The target is an endonuclease/exonuclease/phosphatase family protein from Companilactobacillus halodurans.

Target sequence: MSFGRLSKNLEELGYITFSNLTKTRENGVLIGVKSEDIEIKQVFNLCPSTDDMQPNFFGVQLKKDNESINIIGTRIRVDTKQYKTDAETNHDFKDRARQSVNLLHQLDLNKIEGKIIIVGDFNNGFYRENDKLSDYKNARRYFNYKMLKNMMNEKGFTAYTPKYGYSLENNLKYDHAFAKGLKVKQPRYDWTFTTPSSKKSTYEGKTVGYPDHAQLLLDIDF

Starting minibinder sequence: EEFMEPPSPNPDPNVRFTLRFALELPDGTEVTYRISEESAELRTAPDGTKYYVYRFREEEIGRS

A model of the two together, with the target as the first chain:
Amino acid sequence: MSFGRLSKNLEELGYITFSNLTKTRENGVLIGVKSEDIEIKQVFNLCPSTDDMQPNFFGVQLKKDNESINIIGTRIRVDTKQYKTDAETNHDFKDRARQSVNLLHQLDLNKIEGKIIIVGDFNNGFYRENDKLSDYKNARRYFNYKMLKNMMNEKGFTAYTPKYGYSLENNLKYDHAFAKGLKVKQPRYDWTFTTPSSKKSTYEGKTVGYPDHAQLLLDIDF
Amino acid sequence: EEFMEPPSPNPDPNVRFTLRFALELPDGTEVTYRISEESAELRTAPDGTKYYVYRFREEEIGRS
Repeated sequence: MSFGRLSKNLEELGYITFSNLTKTRENGVLIGVKSEDIEIKQVFNLCPSTDDMQPNFFGVQLKKDNESINIIGTRIRVDTKQYKTDAETNHDFKDRARQSVNLLHQLDLNKIEGKIIIVGDFNNGFYRENDKLSDYKNARRYFNYKMLKNMMNEKGFTAYTPKYGYSLENNLKYDHAFAKGLKVKQPRYDWTFTTPSSKKSTYEGKTVGYPDHAQLLLDIDF
Repeated sequence: EEFMEPPSPNPDPNVRFTLRFALELPDGTEVTYRISEESAELRTAPDGTKYYVYRFREEEIGRS
């Protein structure tokens, strides 16, 4: 599906859409807003690049009555190479951390303050809360969620990762929300939009899904 | 160690960005880094838009 087709389909359903997607960029952030009583006050292009390997940070400021909320979508890039050396793994982990540093710096530079929620695929997950990297042979899939959570906490954000379920196969949670100045309710993963356990898998319970991540659903009051 | 940030808006001379994070390495060692804003370079895009490219200093400040 092309970028224009997805945006058009959402608009036919009553959404106003914004994105940093272009014809040549296939990885980016699209934000759709559907409500008659919500005003779009500002759009933030926090990573203005067509390079598919650059971090994808894009956001909007919404206003309802006299209250505003900043919604930031993100996708942290990763090195997908299998069987990395320790040095390569360290580099990949540091690169993911540096992307989050850039995000937080961009919030300051753009004076994004007040009520903020950051959502997306952070590619920093864990199998269980207390997992250690030394417990895993293939470390590229098991990371430094504690690092991500603590980094966001240092800047005043609270993590709202669903307690139960997963957002990706193999019991991984890569999709998170971090919020500051507001409360997030009922964070949960929803697979009904995809086919993660489809019997159409070609053998032995392999899942064939599109998209291959759960939806992260949240309720917020602003 | 240094790294570059994507194009950014104008700096605020009264705000100096800093951040710490602890990274768990594959062998279980935890290394703490401090990131400090080191410099900003003004650039002009082909369409005339001015933007800044920031350089950060990454410093190891602890290891366990």

All structures and binding effects here come from computation rather than experiment.

## D12N and F21I

The first variant makes two substitutions in the starting binder, D12N and F21I, and is predicted to bind far worse. In the parent, Asp12 forms a salt bridge with target Lys111, while Phe21, on the second strand, rests against target Ala97, Val101, Met147 and Met151. The variant cannot be placed reliably on the target. Losing the charge could matter, as could replacing a broad ring with a shorter, branched side chain.

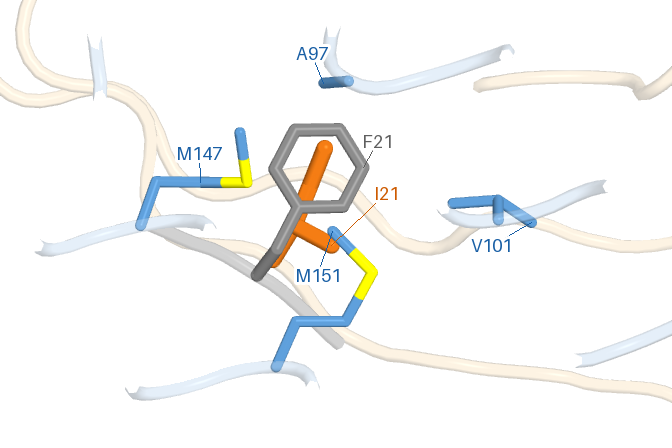
F21I beside target Ala97, Val101, Met147 and Met151, with the old side chain in gray, the new one in orange and target residues in blue. These views use one predicted model apiece and draw its polar contacts as dashes; the text counts only contacts that most of the models share.

## F17H, L19I and G28N

Together, F17H, L19I and G28N are predicted to be strongly deleterious. The parent's Phe17 covers target Val101, Leu104, His105 and Lys155, and its Leu19 meets target Val101, Met151, Glu154 and Lys155. Binder Gly28 has no consistent contact. The variant's binding geometry is uncertain, but a more polar ring and altered branching may fit this largely nonpolar patch poorly.

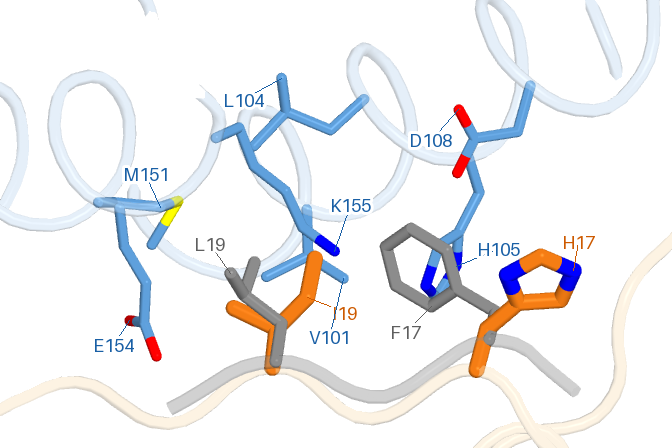
L19I and F17H near target Val101, Leu104, His105, Met151 and Lys155.

## F3Q and F17L

Pairing F3Q with F17L is computed to be unfavorable. The binder gives up two aromatic rings: Phe3, which lies against target Arg98, and Phe17. Leucine keeps position 17 hydrophobic but offers less surface. With no dependable model of the complex, neither substitution can be singled out.

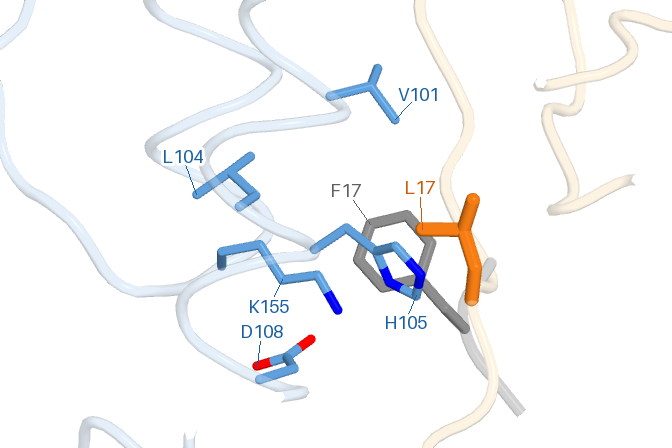
F17L among target Val101, Leu104, His105 and Lys155.

## E1Q, S8N and F17W

The combination of E1Q, S8N and F17W is predicted to diminish binding. Binder Trp17 keeps the old ring's partners and adds a hydrogen bond to target Asp108. However, the binder loses Glu1's salt bridges to target Lys94 and Arg98, Ser8's hydrogen bond to target Gln106, and Asp12's bridge to target Lys111. These polar losses may outweigh anything the larger ring offers.

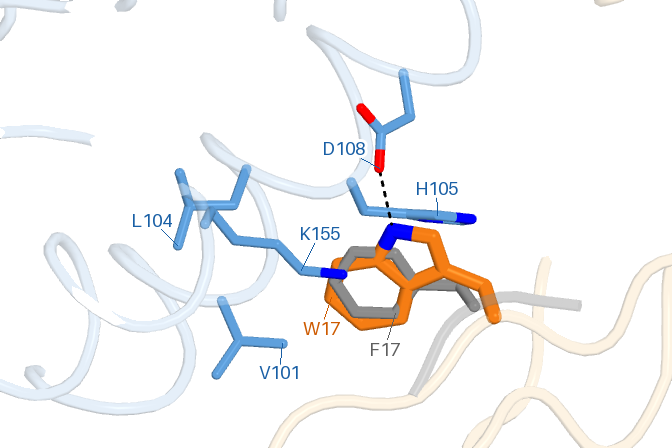
F17W with target Val101, Leu104, His105, Asp108 and Lys155.

## E5D, P9R, F21Y and E58R

With E5D, P9R, F21Y and E58R, the design is predicted to bind much worse, and its placement is uncertain. The parent's Glu5 hydrogen-bonds to target His105 and Gln106, and its Glu58 pairs with target Lys94 and Arg98. A shorter aspartate may not reach as well, and arginine at 58 could repel those positive residues. The effects of adding a hydroxyl at 21 and replacing Pro9, which has no stable contact, cannot be separated from the rest.

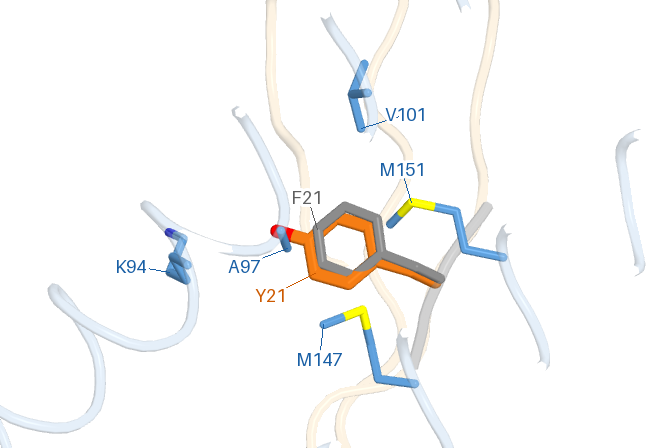
F21Y laid onto the parent's pose, near target Lys94, Ala97, Val101, Met147 and Met151.

## P6Q, F17M, L19N and F56L

P6Q, F17M, L19N and F56L are computed to be highly unfavorable as a set. In the parent, Pro6 touches target Cys47 and Phe56 leans on target His105. No reliable arrangement emerges for the variant. One plausible cost is on the binder's second strand, which loses the ring at 17 and presents a polar Asn19 where leucine met target Val101 and Met151.

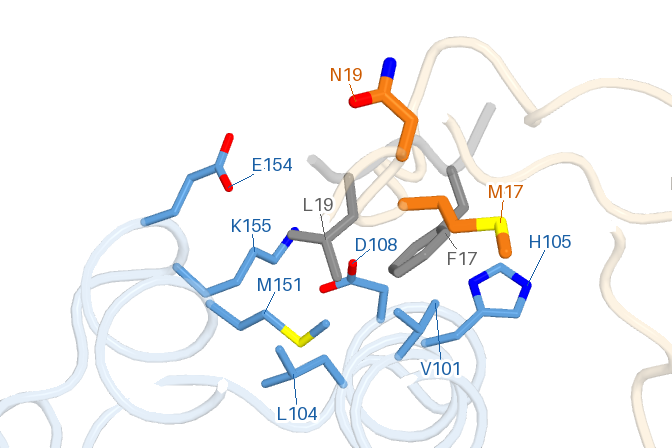
F17M and L19N beside target Val101, Leu104, His105, Met151 and Lys155.

## T18N, L19M, L23T and P26G

A variant carrying T18N, L19M, L23T and P26G is predicted to bind worse. Binder Asn18 keeps the backbone hydrogen bond to target Lys155, but Met19 trades target Val101 and Glu154 for Leu104. Where binder Leu23 spanned target Phe93, Lys94, Asn144 and Met147, threonine reaches only Met147. The binder's Gly26 also leaves target Thr89 and Phe93, and its Phe21 loses target Ala97 and Val101, suggesting looser packing along the strand.

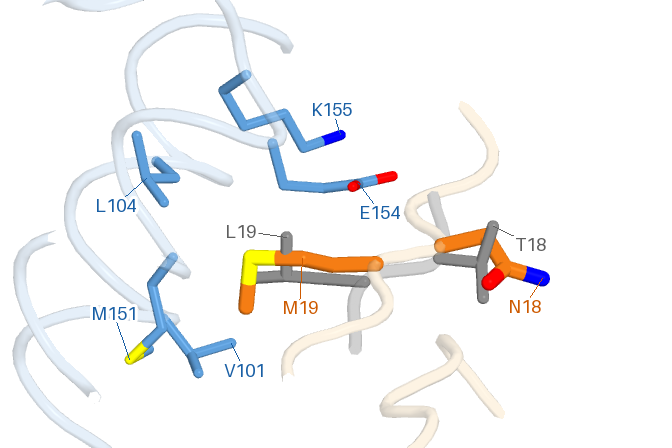
L19M and T18N near target Val101, Leu104, Met151, Glu154 and Lys155.

## F21Y and E37F

Combining F21Y with E37F is predicted to boost binding, and this variant becomes the parent. Binder Tyr21 retains the packing against target Ala97, Val101, Met147 and Met151. Binder Glu37 only grazed target His105, and Phe37 has no regular partner. Elsewhere, binder Asn10 gains a hydrogen bond to target Asn110.

These contacts do not clearly explain the gain. They do show that tyrosine can fit at 21, suggesting that its companion substitutions drove the earlier loss.

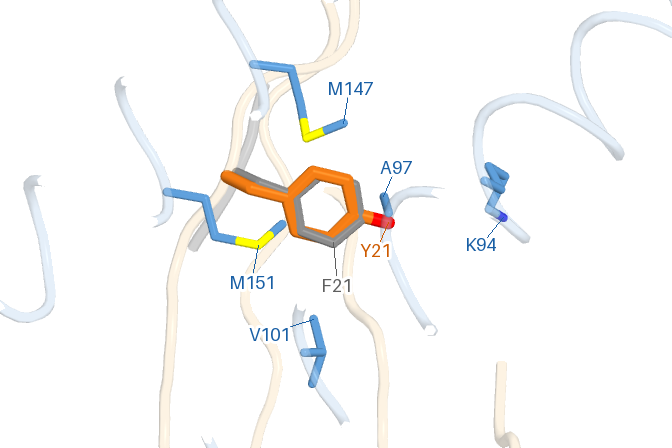
F21Y among target Lys94, Ala97, Val101, Met147 and Met151.

## F3L, P6D and L23Y

On the new parent, F3L, P6D and L23Y are predicted to be deleterious. Binder Asp6 trades packing against target Cys47 for Asn102 and hydrogen-bonds to target His105 and Gln106. Meanwhile, binder Leu3 loses target Arg98, binder Tyr23 loses target Asn144, and the salt bridges of binder Glu1 disappear. The new hydrogen bonds apparently do not compensate.

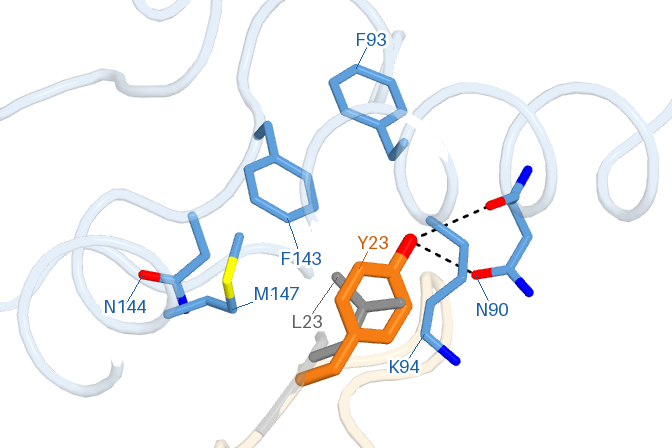
L23Y beside target Phe93, Lys94, Asn144 and Met147.

## E5L, F17N and E30D

Introducing E5L, F17N and E30D is predicted to diminish binding sharply, leaving no trustworthy bound structure. Leucine cannot reproduce the hydrogen bond from binder Glu5 to target His105, and a small, polar asparagine seems a poor replacement for the binder's Phe17. Binder Glu30 only brushed target Lys146, so it is a less obvious suspect.

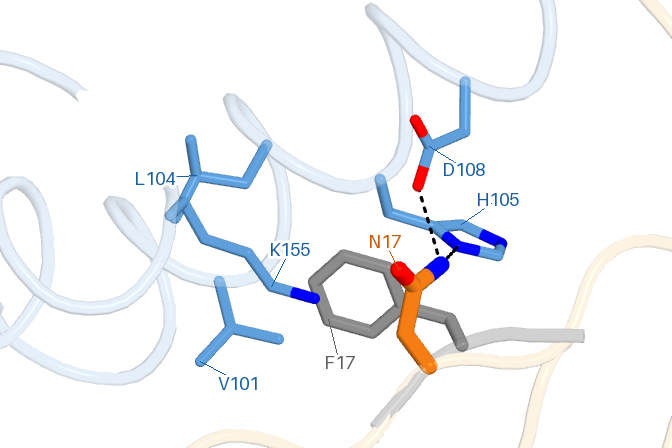
F17N near target Val101, Leu104, His105 and Lys155.

## P6V, P9F, P26A and S64T

The set P6V, P9F, P26A and S64T is computed to be favorable and is carried forward. Binder position 6 moves from target Cys47 to Asn102, while Phe9 maintains contact with target Pro48. In the binder's loop, Ala26 still meets target Asp86 and Thr89 and now makes a backbone hydrogen bond to target Asn90. Binder Thr64 stays out of the interface.

The binder's N-terminus also shifts: Glu2 takes over Glu1's salt bridges, and Met4 replaces Phe3 against target Arg98. Removing three prolines may let the backbone settle more comfortably, though no single substitution can claim the gain.

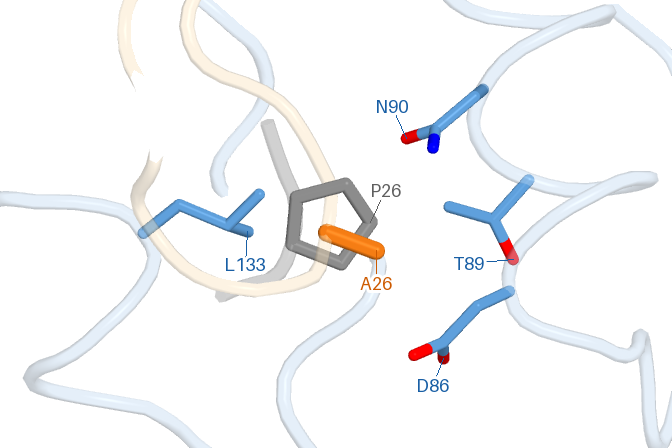
P26A with target Asp86, Thr89, Asn90 and Leu133.

## S8G, F9Y, L23Y and A26P

S8G, F9Y, L23Y and A26P yield a variant predicted to bind far worse. Binder Gly8 makes only a glancing contact, much as serine did in this parent, and Tyr9 stays on target Pro48. The larger change is at binder Tyr23 and Pro26, which both meet target Tyr142. The former leaves target Phe93, Lys94 and Asn144, and the latter leaves target Asp86, Thr89 and Asn90. A bulky ring and a rigid proline may together displace this end of the strand.

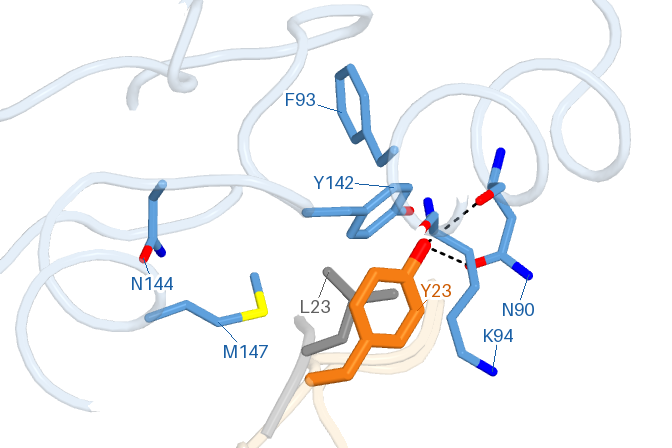
L23Y near target Phe93, Lys94, Tyr142, Asn144 and Met147.

## V6T, A22W and Y54Q

Taken together, V6T, A22W and Y54Q are computed to be unfavorable. Binder Thr6 remains on target Asn102, and Trp22 gains packing against target Lys146 and Met147. However, binder Tyr21 loses Met147, perhaps crowded by its new neighbor. Binder Gln54 also only skims target His105 and Leu109, where tyrosine had packed, so weaker nonpolar contact could contribute.

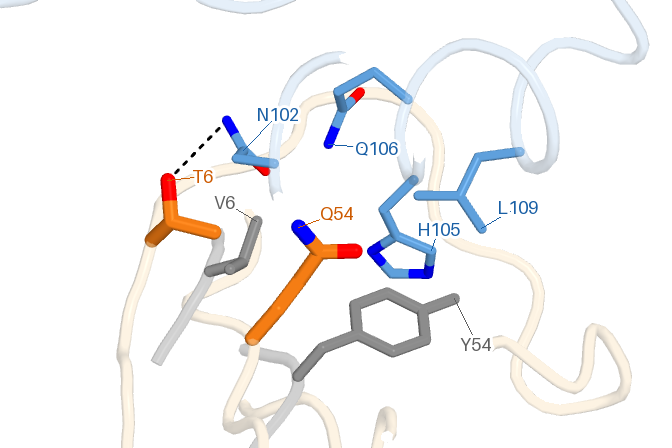
V6T and Y54Q beside target Asn102, His105, Gln106 and Leu109.

## M4F, N10A and Y54I

The substitutions M4F, N10A and Y54I are predicted to be beneficial, and all three enter the parent. Binder Phe4 keeps target Arg98 but not Val101, and binder Ile54 keeps target His105 but not Leu109. Binder Ala10 now touches Leu109, giving up the hydrogen bond to target Asn110, and the salt bridge of binder Asp12 is lost. A ring may suit arginine's flat guanidinium group, but the contacts alone do not account for the improvement.

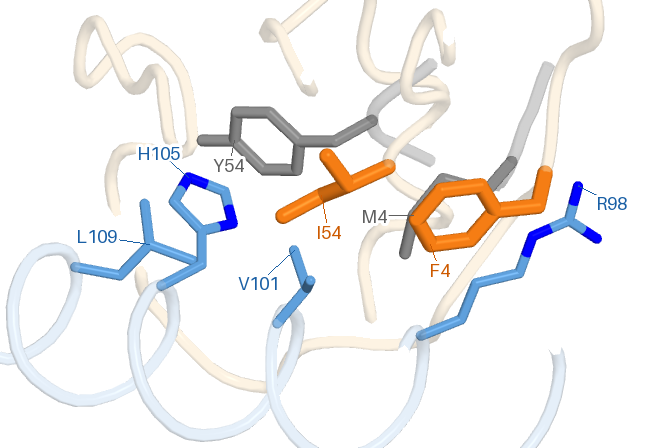
M4F and Y54I with target Arg98, Val101, His105 and Leu109.

## S8N, R20H and F56L

Adding S8N, R20H and F56L is predicted to diminish binding. Binder Asn8 loses serine's hydrogen bond to target Gln106. Binder His20 still hydrogen-bonds to target Glu154 but lacks arginine's salt bridge, and Leu56 moves from target His105 to Arg98 and Val101. The binder's Pro7 and Ala10 also lose packing, so the cost may be spread over several sites.

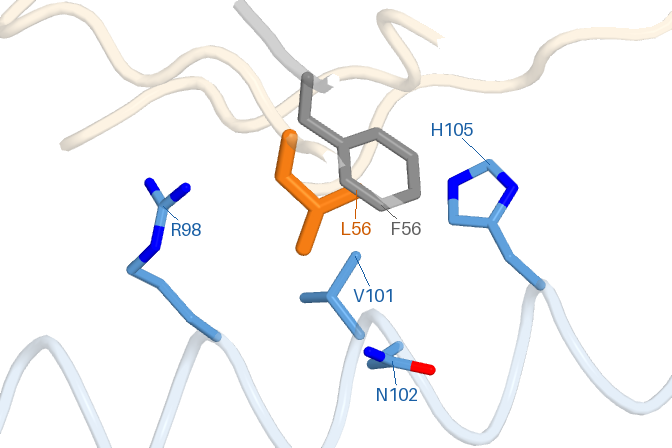
F56L among target Arg98, Val101, Asn102 and His105.

## A22N, Y33F and E58Y

The variant with A22N, Y33F and E58Y is predicted to bind worse. Binder position 22 remains marginal, while Phe33 eases away from target Lys94. Binder Tyr58 packs and hydrogen-bonds with target Arg98 but forfeits glutamate's salt bridges. Binder Glu2 and Arg20 also lose their bridges to target Lys94 and Glu154, respectively, pointing to poorer charge pairing as a likely cause.

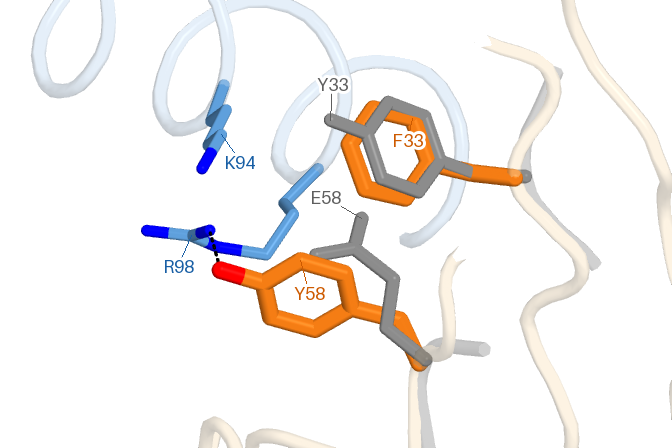
E58Y and Y33F beside target Lys94 and Arg98.

## The final design

The best design carries F21Y and E37F; P6V, P9F, P26A and S64T; and M4F, N10A and Y54I. It is predicted to bind far better than the start, with a confidently modelled interface.

Final sequence: EEFFEVPSFAPDPNVRFTLRYALELADGTEVTYRISFESAELRTAPDGTKYYVIRFREEEIGRT

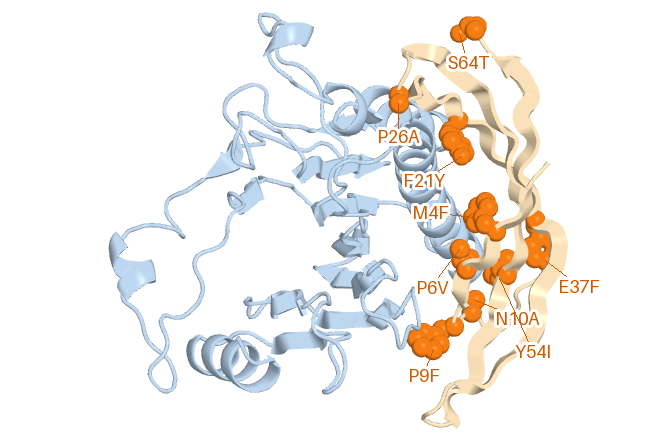
The final complex, with the target in pale blue, the binder in pale orange and side chains that differ from the start as orange spheres.

The predictions favor a binder whose second strand lays a row of hydrophobic side chains against the target's helices. That means an aromatic ring at 17 for target Val101, Leu104 and His105, leucine at 19, tyrosine or phenylalanine at 21 for target Met147 and Met151, and leucine at 23 for target Phe93. Backbone hydrogen bonds from binder positions 18, 20, 24 and 26 secure this stretch, with alanine fitting at 26.

Around that core, the favored designs match the target's charges: acidic residues near the binder's N-terminus and at 58 face target Lys94 and Arg98, and binder Arg20 faces target Glu154. Hydrophobic side chains at 54 and 56 cover target His105, and binder Ser8 can hydrogen-bond to target Gln106.

Because the substitutions came in groups, each positional preference is an inference. Overall, the predictions argue against small or polar replacements in the hydrophobic row, tyrosine at 23, and giving up salt bridges to target Lys94 and Arg98, even for new contacts elsewhere.